Engineer: The target is a TNase-like domain-containing protein, with this sequence: MNTMKKQKFVYEAKVLDIHDGDTISIEIDLGFQMRFTDKVRFYGINAPELKIRNEKNKMTENPLGTKTLNTVKEFIKIGDVITIETIKDKKEKYGRYLANVYVLLDDRQICLNDYLLNNGLAVPMKY

The starting nanobody, numbered sequentially like the target, is: QVQLVESGGGMVQPGGSLRLSCAASGFIFILYIMSWVRRAPGKGPEWVSTIFSTLGTTDYADSVKGRFTISRDNAKNTLYLQMNSLKPEDTALYYCAKPQQIGGEFWYYWGQGTQVTVSS

The predicted pose of the binder on its target:
Amino acid sequence: MNTMKKQKFVYEAKVLDIHDGDTISIEIDLGFQMRFTDKVRFYGINAPELKIRNEKNKMTENPLGTKTLNTVKEFIKIGDVITIETIKDKKEKYGRYLANVYVLLDDRQICLNDYLLNNGLAVPMKY
Amino acid sequence: QVQLVESGGGMVQPGGSLRLSCAASGFIFILYIMSWVRRAPGKGPEWVSTIFSTLGTTDYADSVKGRFTISRDNAKNTLYLQMNSLKPEDTALYYCAKPQQIGGEFWYYWGQGTQVTVSS
């Protein structure tokens, strides 16, 4: 028996929620009255946390995290149908699927993961 | 190879206006958030303004808000800075800046700059 072949699966997904700069909730219509919903984490990147501890050890807003989240919200609105590419078809240890998220920028399809990384809005994720 | 060529600087009296341009080549312009940075005589670099790719999101240093307008033309690979109500303290070498990631580290490229001089 071969190990399960690592395949990238491409789906049209409806955005249900945008949690932070690297995590969204989506719905995929599988047909036959079946719908799949789950959280998706942007593969390969780490967005800054929305809240960080200040010098008094209290949770406060992190402007860097907010900037990345707002950038994601410039490309994606709740209710949009976007293209995602799942990397492993399995949940990571925190219960999220890993995916590349594709959006349109001036009629060009781009990878939002790479956009955030290349513009300093996220850092590489080490696995 | 990334090239950024700034132009449009010059001498102007206080209260005057200038429009700076930055011609970009060697990369896919629309994929990058672009900035203007300036360096006044004897001072270090100061961030001026940033514009996101196409959705019109802009940000400005407090010292230039309401007087400067950043814009871009993605079809022409060109970044602009409209500077109005210029003051002597705006005198500086102005640079167009592009983010760059090298080996997991974040850097900026900038060109040679264009001189803006505001004096009576």

Analyst: All the structures and effects discussed here are computed predictions, plausible but unconfirmed by measurement.

Engineer: What does T54P, in the binder's CDR2, do?

Analyst: The starting design has no reliable placement on the target, so T54 has no contacts to describe. The mutant is predicted to bind more tightly and becomes the incumbent. P54 rests against the target's F75 and L105. Its nonpolar ring probably suits that hydrophobic patch, and may also stiffen the loop.

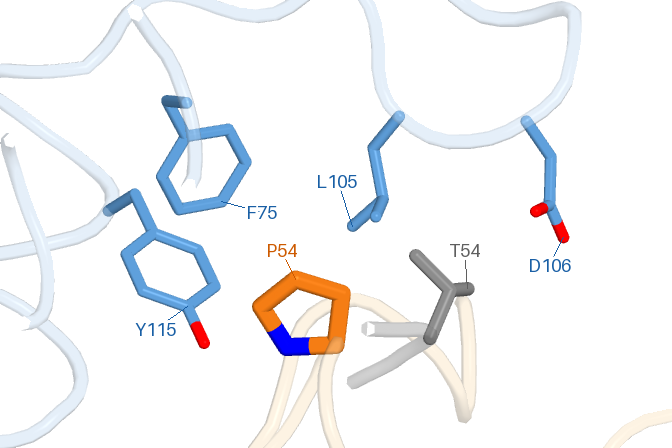
T54P, with the old side chain in gray, the new one in orange, and target residues F75, L105, D106 and Y115 in blue. Here and below, any dashes link polar atoms that lie close in one sampled model; the text counts only contacts that most of the models share.

Engineer: With P54 in place, what about I33Q in CDR1?

Analyst: I33 lies against the target's N119 and L121, and its backbone hydrogen-bonds to N119. Predicted binding is far weaker with glutamine. The mutant has no dependable pose, perhaps because a flexible, polar side chain cannot reproduce isoleucine's fit.

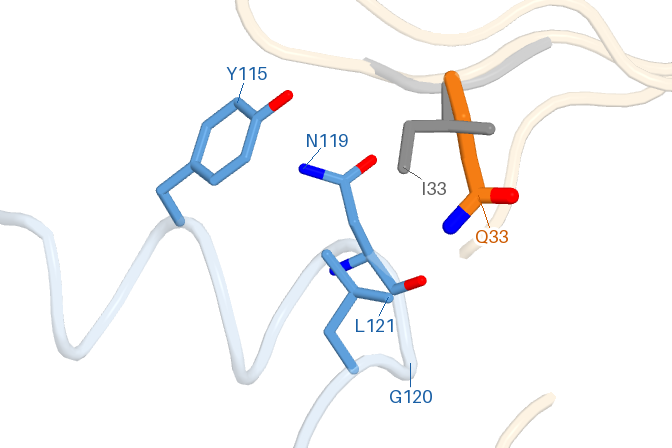
I33Q laid onto the earlier design's pose, with target residues Y115, N119, G120 and L121.

Engineer: How does P99T fare in CDR3?

Analyst: P99 also touches the target's N119. The edit is predicted to diminish binding greatly, and the nanobody can no longer be placed with confidence. Proline restricts the backbone, so it may hold the base of CDR3 in a useful shape.

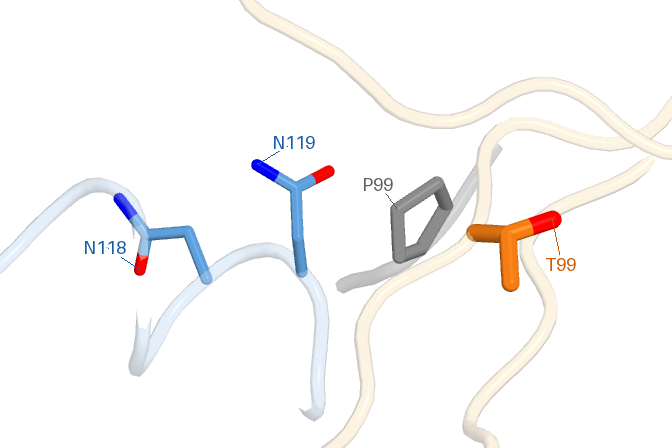
P99T laid onto the earlier design's pose, beside target residues N118 and N119.

Engineer: Suppose I28M in CDR1 comes together with L55Y in CDR2.

Analyst: I28 contacts the target's R108, and L55 its E74. Predicted binding is about the same, so the incumbent stays. Both new residues keep those partners, and Y55 adds a hydrogen bond to the backbone of E74. That bond may only repay the cost of displacing water, though the two edits could also offset each other.

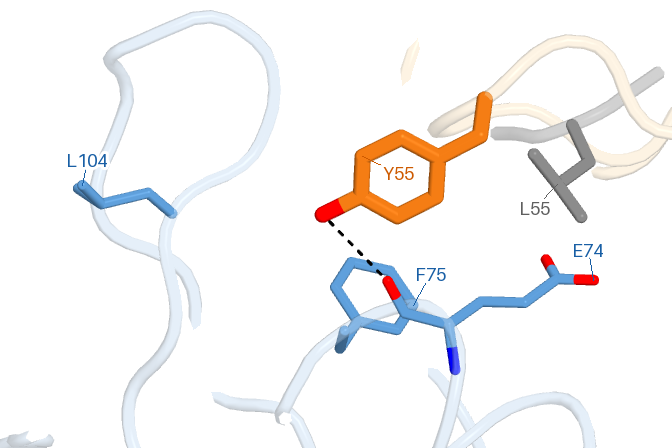
L55Y, with target residues E74, F75 and L104.

Engineer: And L31Q in CDR1 paired with F52W in CDR2?

Analyst: L31 sits against the target's I110 and makes a backbone hydrogen bond to N119, while F52 leans on the target's K67. The predicted effect is strongly negative, and no trustworthy pose emerges. Glutamine may weaken a hydrophobic contact, or tryptophan may crowd the interface, but the pair does not separate these possibilities.

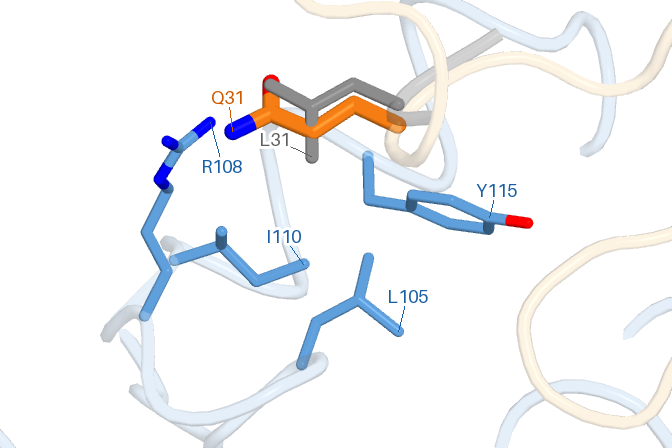
L31Q, with target residues L105, R108, I110 and Y115.

Engineer: What happens with I33N?

Analyst: This puts a shorter amide than glutamine where isoleucine meets the target's N119 and L121. The mutant is predicted to bind much more weakly, and its placement is uncertain. Asparagine is not far from isoleucine in size, but probably lacks the nonpolar surface this spot needs.

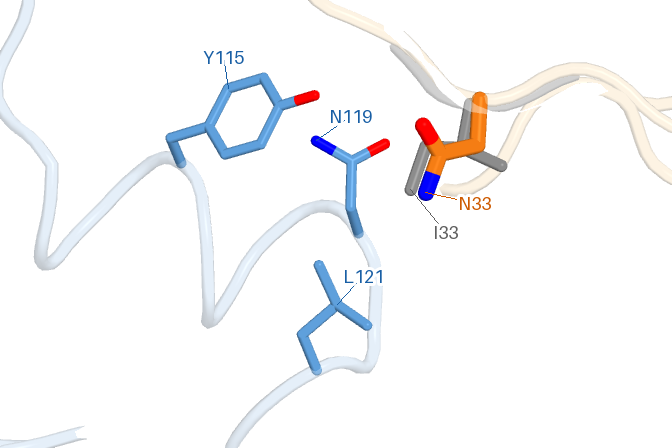
I33N, with target residues Y115, N119 and L121.

Engineer: How about P99E?

Analyst: The proline next to the target's N119 becomes a flexible, negatively charged residue. Predicted binding is much weaker, with no convincing pose. Since neutral threonine has a similar effect, losing the ring is a likelier cause than gaining the charge.

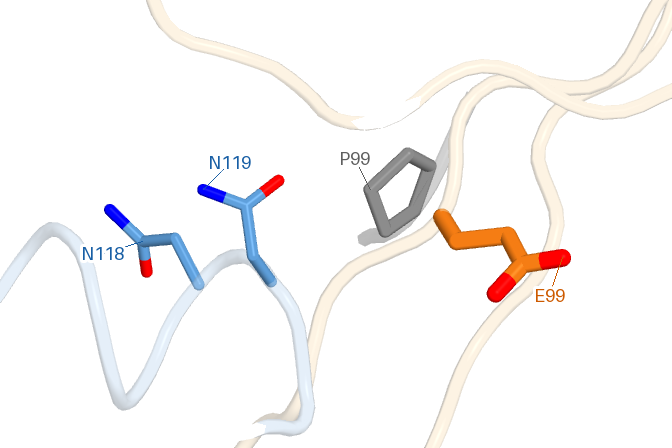
P99E laid onto the earlier design's pose, beside target residues N118 and N119.

Engineer: I33L keeps the side chain hydrophobic. What does it do?

Analyst: It only moves a branch in the residue touching the target's N119 and L121. It is predicted to diminish binding sharply, leaving no reliable arrangement of the two proteins. Hydrophobicity alone seems insufficient here, and isoleucine's particular shape probably matters.

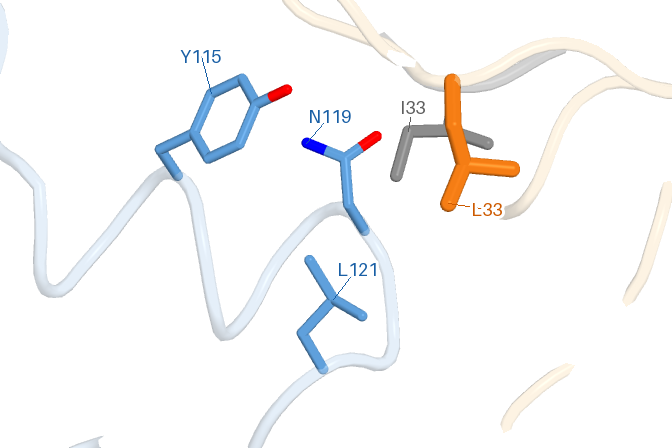
I33L, with target residues Y115, N119 and L121.

Engineer: What about F52S on its own?

Analyst: That removes the CDR2 aromatic ring lying against the target's K67. Predicted binding is stronger, and the incumbent now carries S52 and P54. The serine hydrogen-bonds to the target's E74, although the binder's I33 loses contact with L121. A small hydroxyl side chain plausibly suits these charged neighbors better than a bulky ring, which is also consistent with the mutant containing F52W.

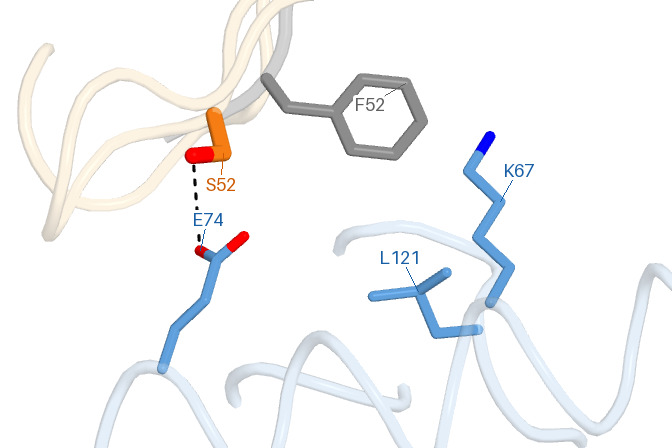
F52S, with target residues K67, E74 and L121.

Engineer: On that background, what do Y32F in CDR1 and T57L in CDR2 do together?

Analyst: Y32 only grazes the target's N118 and N119, whereas T57 hydrogen-bonds to its E74. This mutant is predicted to bind more weakly. F32 keeps the same faint contacts, and L57 touches E74 without the hydrogen bond. Losing a polar partner for the glutamate is a plausible cost, but the missing tyrosine hydroxyl could contribute too.

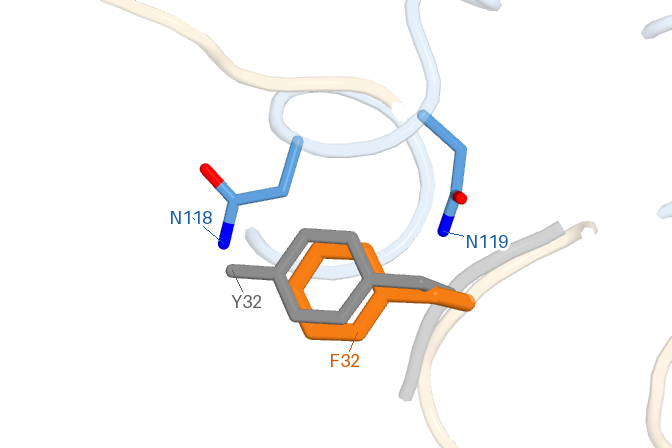
Y32F, with target residues N118 and N119.

Engineer: How does I33V compare with the incumbent?

Analyst: I33 now contacts the target's N119, through both packing and its backbone hydrogen bond. The predicted effect of valine is large and negative, and the pose becomes uncertain. Valine branches like isoleucine but is a carbon shorter, which suggests that reach matters as well as branching.

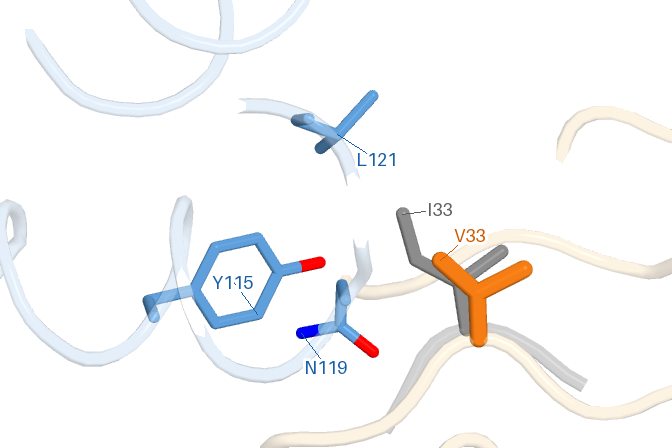
I33V, with target residues Y115, N119 and L121.

Engineer: And I33N, now that S52 is present?

Analyst: Here it replaces an isoleucine that touches the target's N119 but no longer its L121. Predicted binding is again far weaker, without a credible pose. The need for isoleucine apparently goes beyond the L121 contact.

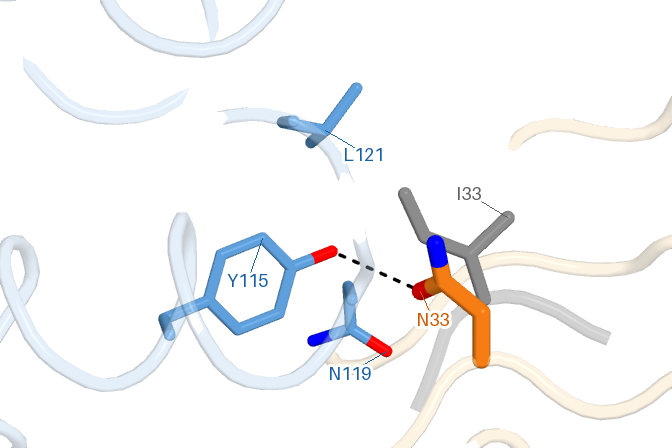
I33N, shown beside target residues Y115, N119 and L121.

Engineer: What comes of S53I in CDR2 with W107Q in CDR3?

Analyst: S53 just brushes the target's L105 and Y115, and W107 has no consistent contact with the target. The pair is predicted to boost binding, so both edits join the incumbent. I53 settles against Y115 and hydrogen-bonds to it through its own backbone. Q107 still has no regular partner, but the binder's Q101 gains a hydrogen bond to the backbone of the target's L117. Fuller hydrophobic packing at position 53 may help, as may a shift in CDR3, so neither edit can take sole credit.

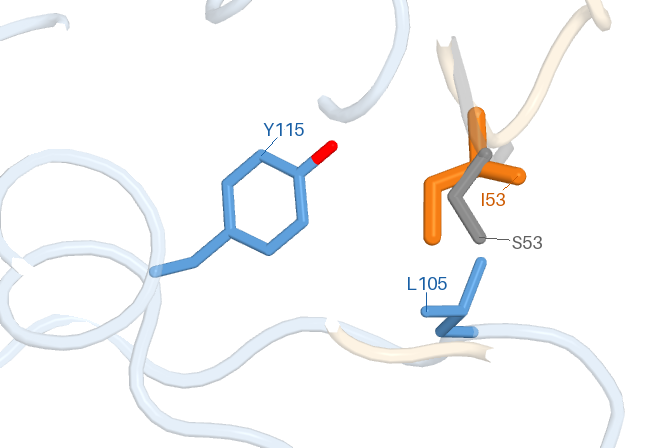
S53I, with target residues L105 and Y115.

Engineer: What does Y32N do to this incumbent?

Analyst: The tyrosine makes only light contact with the target's N118 and N119. With asparagine, the nanobody is predicted to bind more weakly. N32 retains just a glancing contact with N119. So small a change in contacts hardly explains the result, though the ring might help support CDR1.

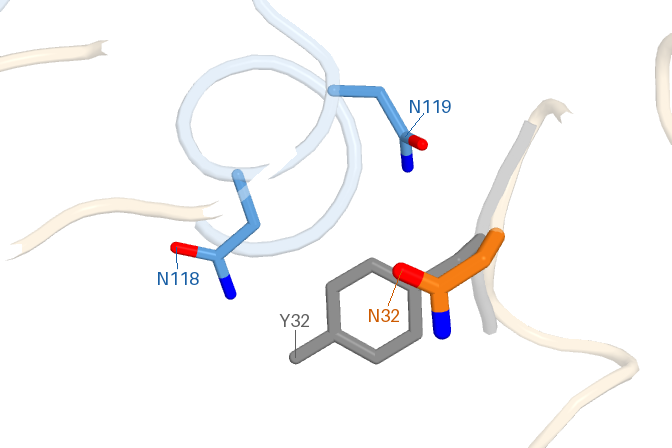
Y32N, with target residues N118 and N119.

Engineer: What about a positive charge, with I33R?

Analyst: In this incumbent, I33 nestles against the target's Y115 and N119 and keeps its backbone hydrogen bond to N119. Arginine is predicted to diminish binding severely. No dependable pose remains, probably because a long, charged side chain cannot fit where isoleucine does.

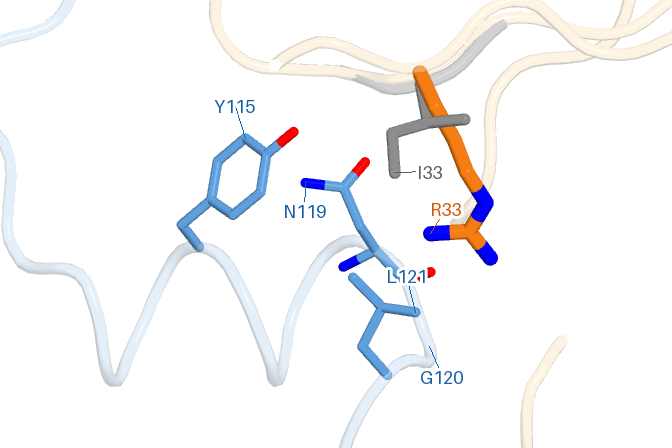
I33R laid onto the earlier design's pose, with target residues Y115, N119, G120 and L121.

Engineer: And Y32I?

Analyst: A branched hydrophobic residue replaces the ring that skims the target's N118 and N119. The predicted effect is negative. I32 only just reaches N119, much like N32. Since polar and nonpolar replacements both fall short, tyrosine may have a structural role that its target contacts do not reveal.

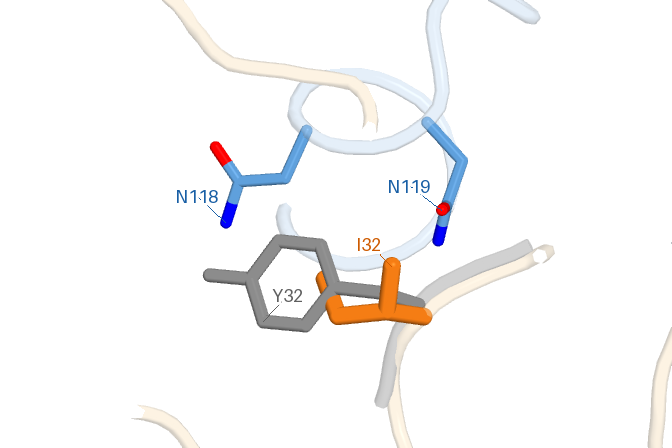
Y32I, with target residues N118 and N119.

Engineer: How do L31W in CDR1 and G104F in CDR3 fare together?

Analyst: L31 contacts the target's I110 and hydrogen-bonds through its backbone to N119, while G104 scarcely meets the target's P124. The mutant is predicted to bind far more weakly. W31 keeps both interactions and F104 lies against the target's P124 and K126, but the binder's Q101 loses its hydrogen bond to L117. Replacing glycine may distort CDR3, or tryptophan may fit awkwardly, and either could outweigh the added contact.

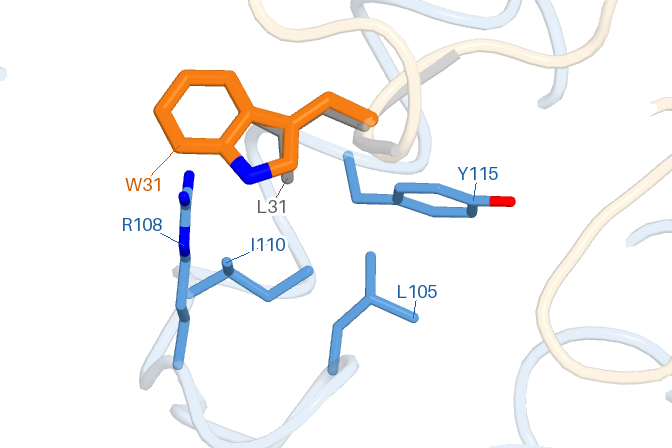
L31W, with target residues L105, R108, I110 and Y115.

Engineer: What does I53M do in CDR2?

Analyst: I53 rests on the target's Y115 and makes a backbone hydrogen bond to it. Predicted binding is stronger with methionine, making this mutant the incumbent. M53 keeps the hydrogen bond, while its side chain now lies against the target's L105. The longer, unbranched chain probably reaches that hydrophobic surface more easily than serine or isoleucine.

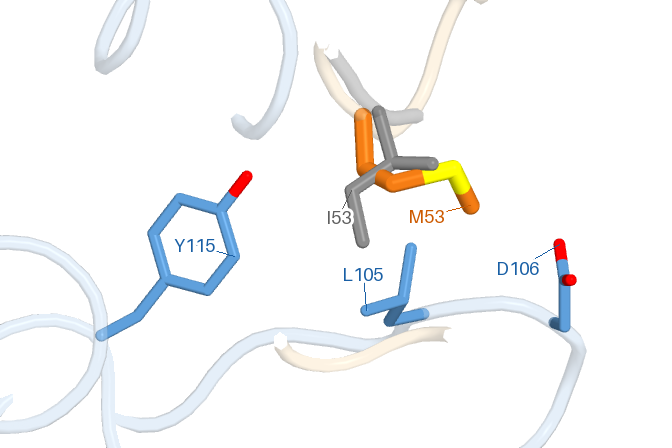
I53M, with target residues L105, D106 and Y115.

Engineer: Which design ranks best overall?

Analyst: The one carrying F52S, S53M, T54P and W107Q, which is predicted to bind far more tightly than the start and has a confidently modelled interface. Its sequence is: QVQLVESGGGMVQPGGSLRLSCAASGFIFILYIMSWVRRAPGKGPEWVSTISMPLGTTDYADSVKGRFTISRDNAKNTLYLQMNSLKPEDTALYYCAKPQQIGGEFQYYWGQGTQVTVSS

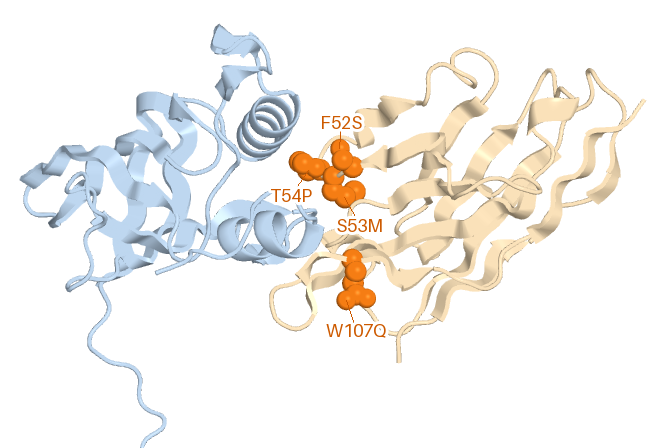
The whole final complex, with the target in pale blue, the binder in pale orange, and side chains that differ from the start as orange spheres.

Engineer: So what does this target want from a binder?

Analyst: The predictions favor a close fit around the target's helical residues Y115 and N119. The binder's L31 and I33 hydrogen-bond to N119 through their backbones, and P99 and F106 press against it. Position 33, which also meets Y115 and L121 in the best design, favors isoleucine over even leucine or valine. Position 99 favors proline, and position 32 tyrosine despite its slight contact.

They also favor nonpolar side chains on the neighboring hydrophobic surface, with the binder's P54 on F75, M53 and I30 on L105, and L31 on I110. Near the target's K67 and E74, a small polar serine is preferred to phenylalanine at position 52. The best design also keeps hydrogen bonds from its T57 to E74 and from its Q101 to the backbone of L117, though no mutant isolates their value.

The predictions argue against replacing I33, P99 or Y32 and, less certainly because those edits come in pairs, against glutamine at binder position 31 or larger aromatic residues at 31, 52 and 104. Added bulk appears useful only where it fits the target and preserves the surrounding hydrogen bonds.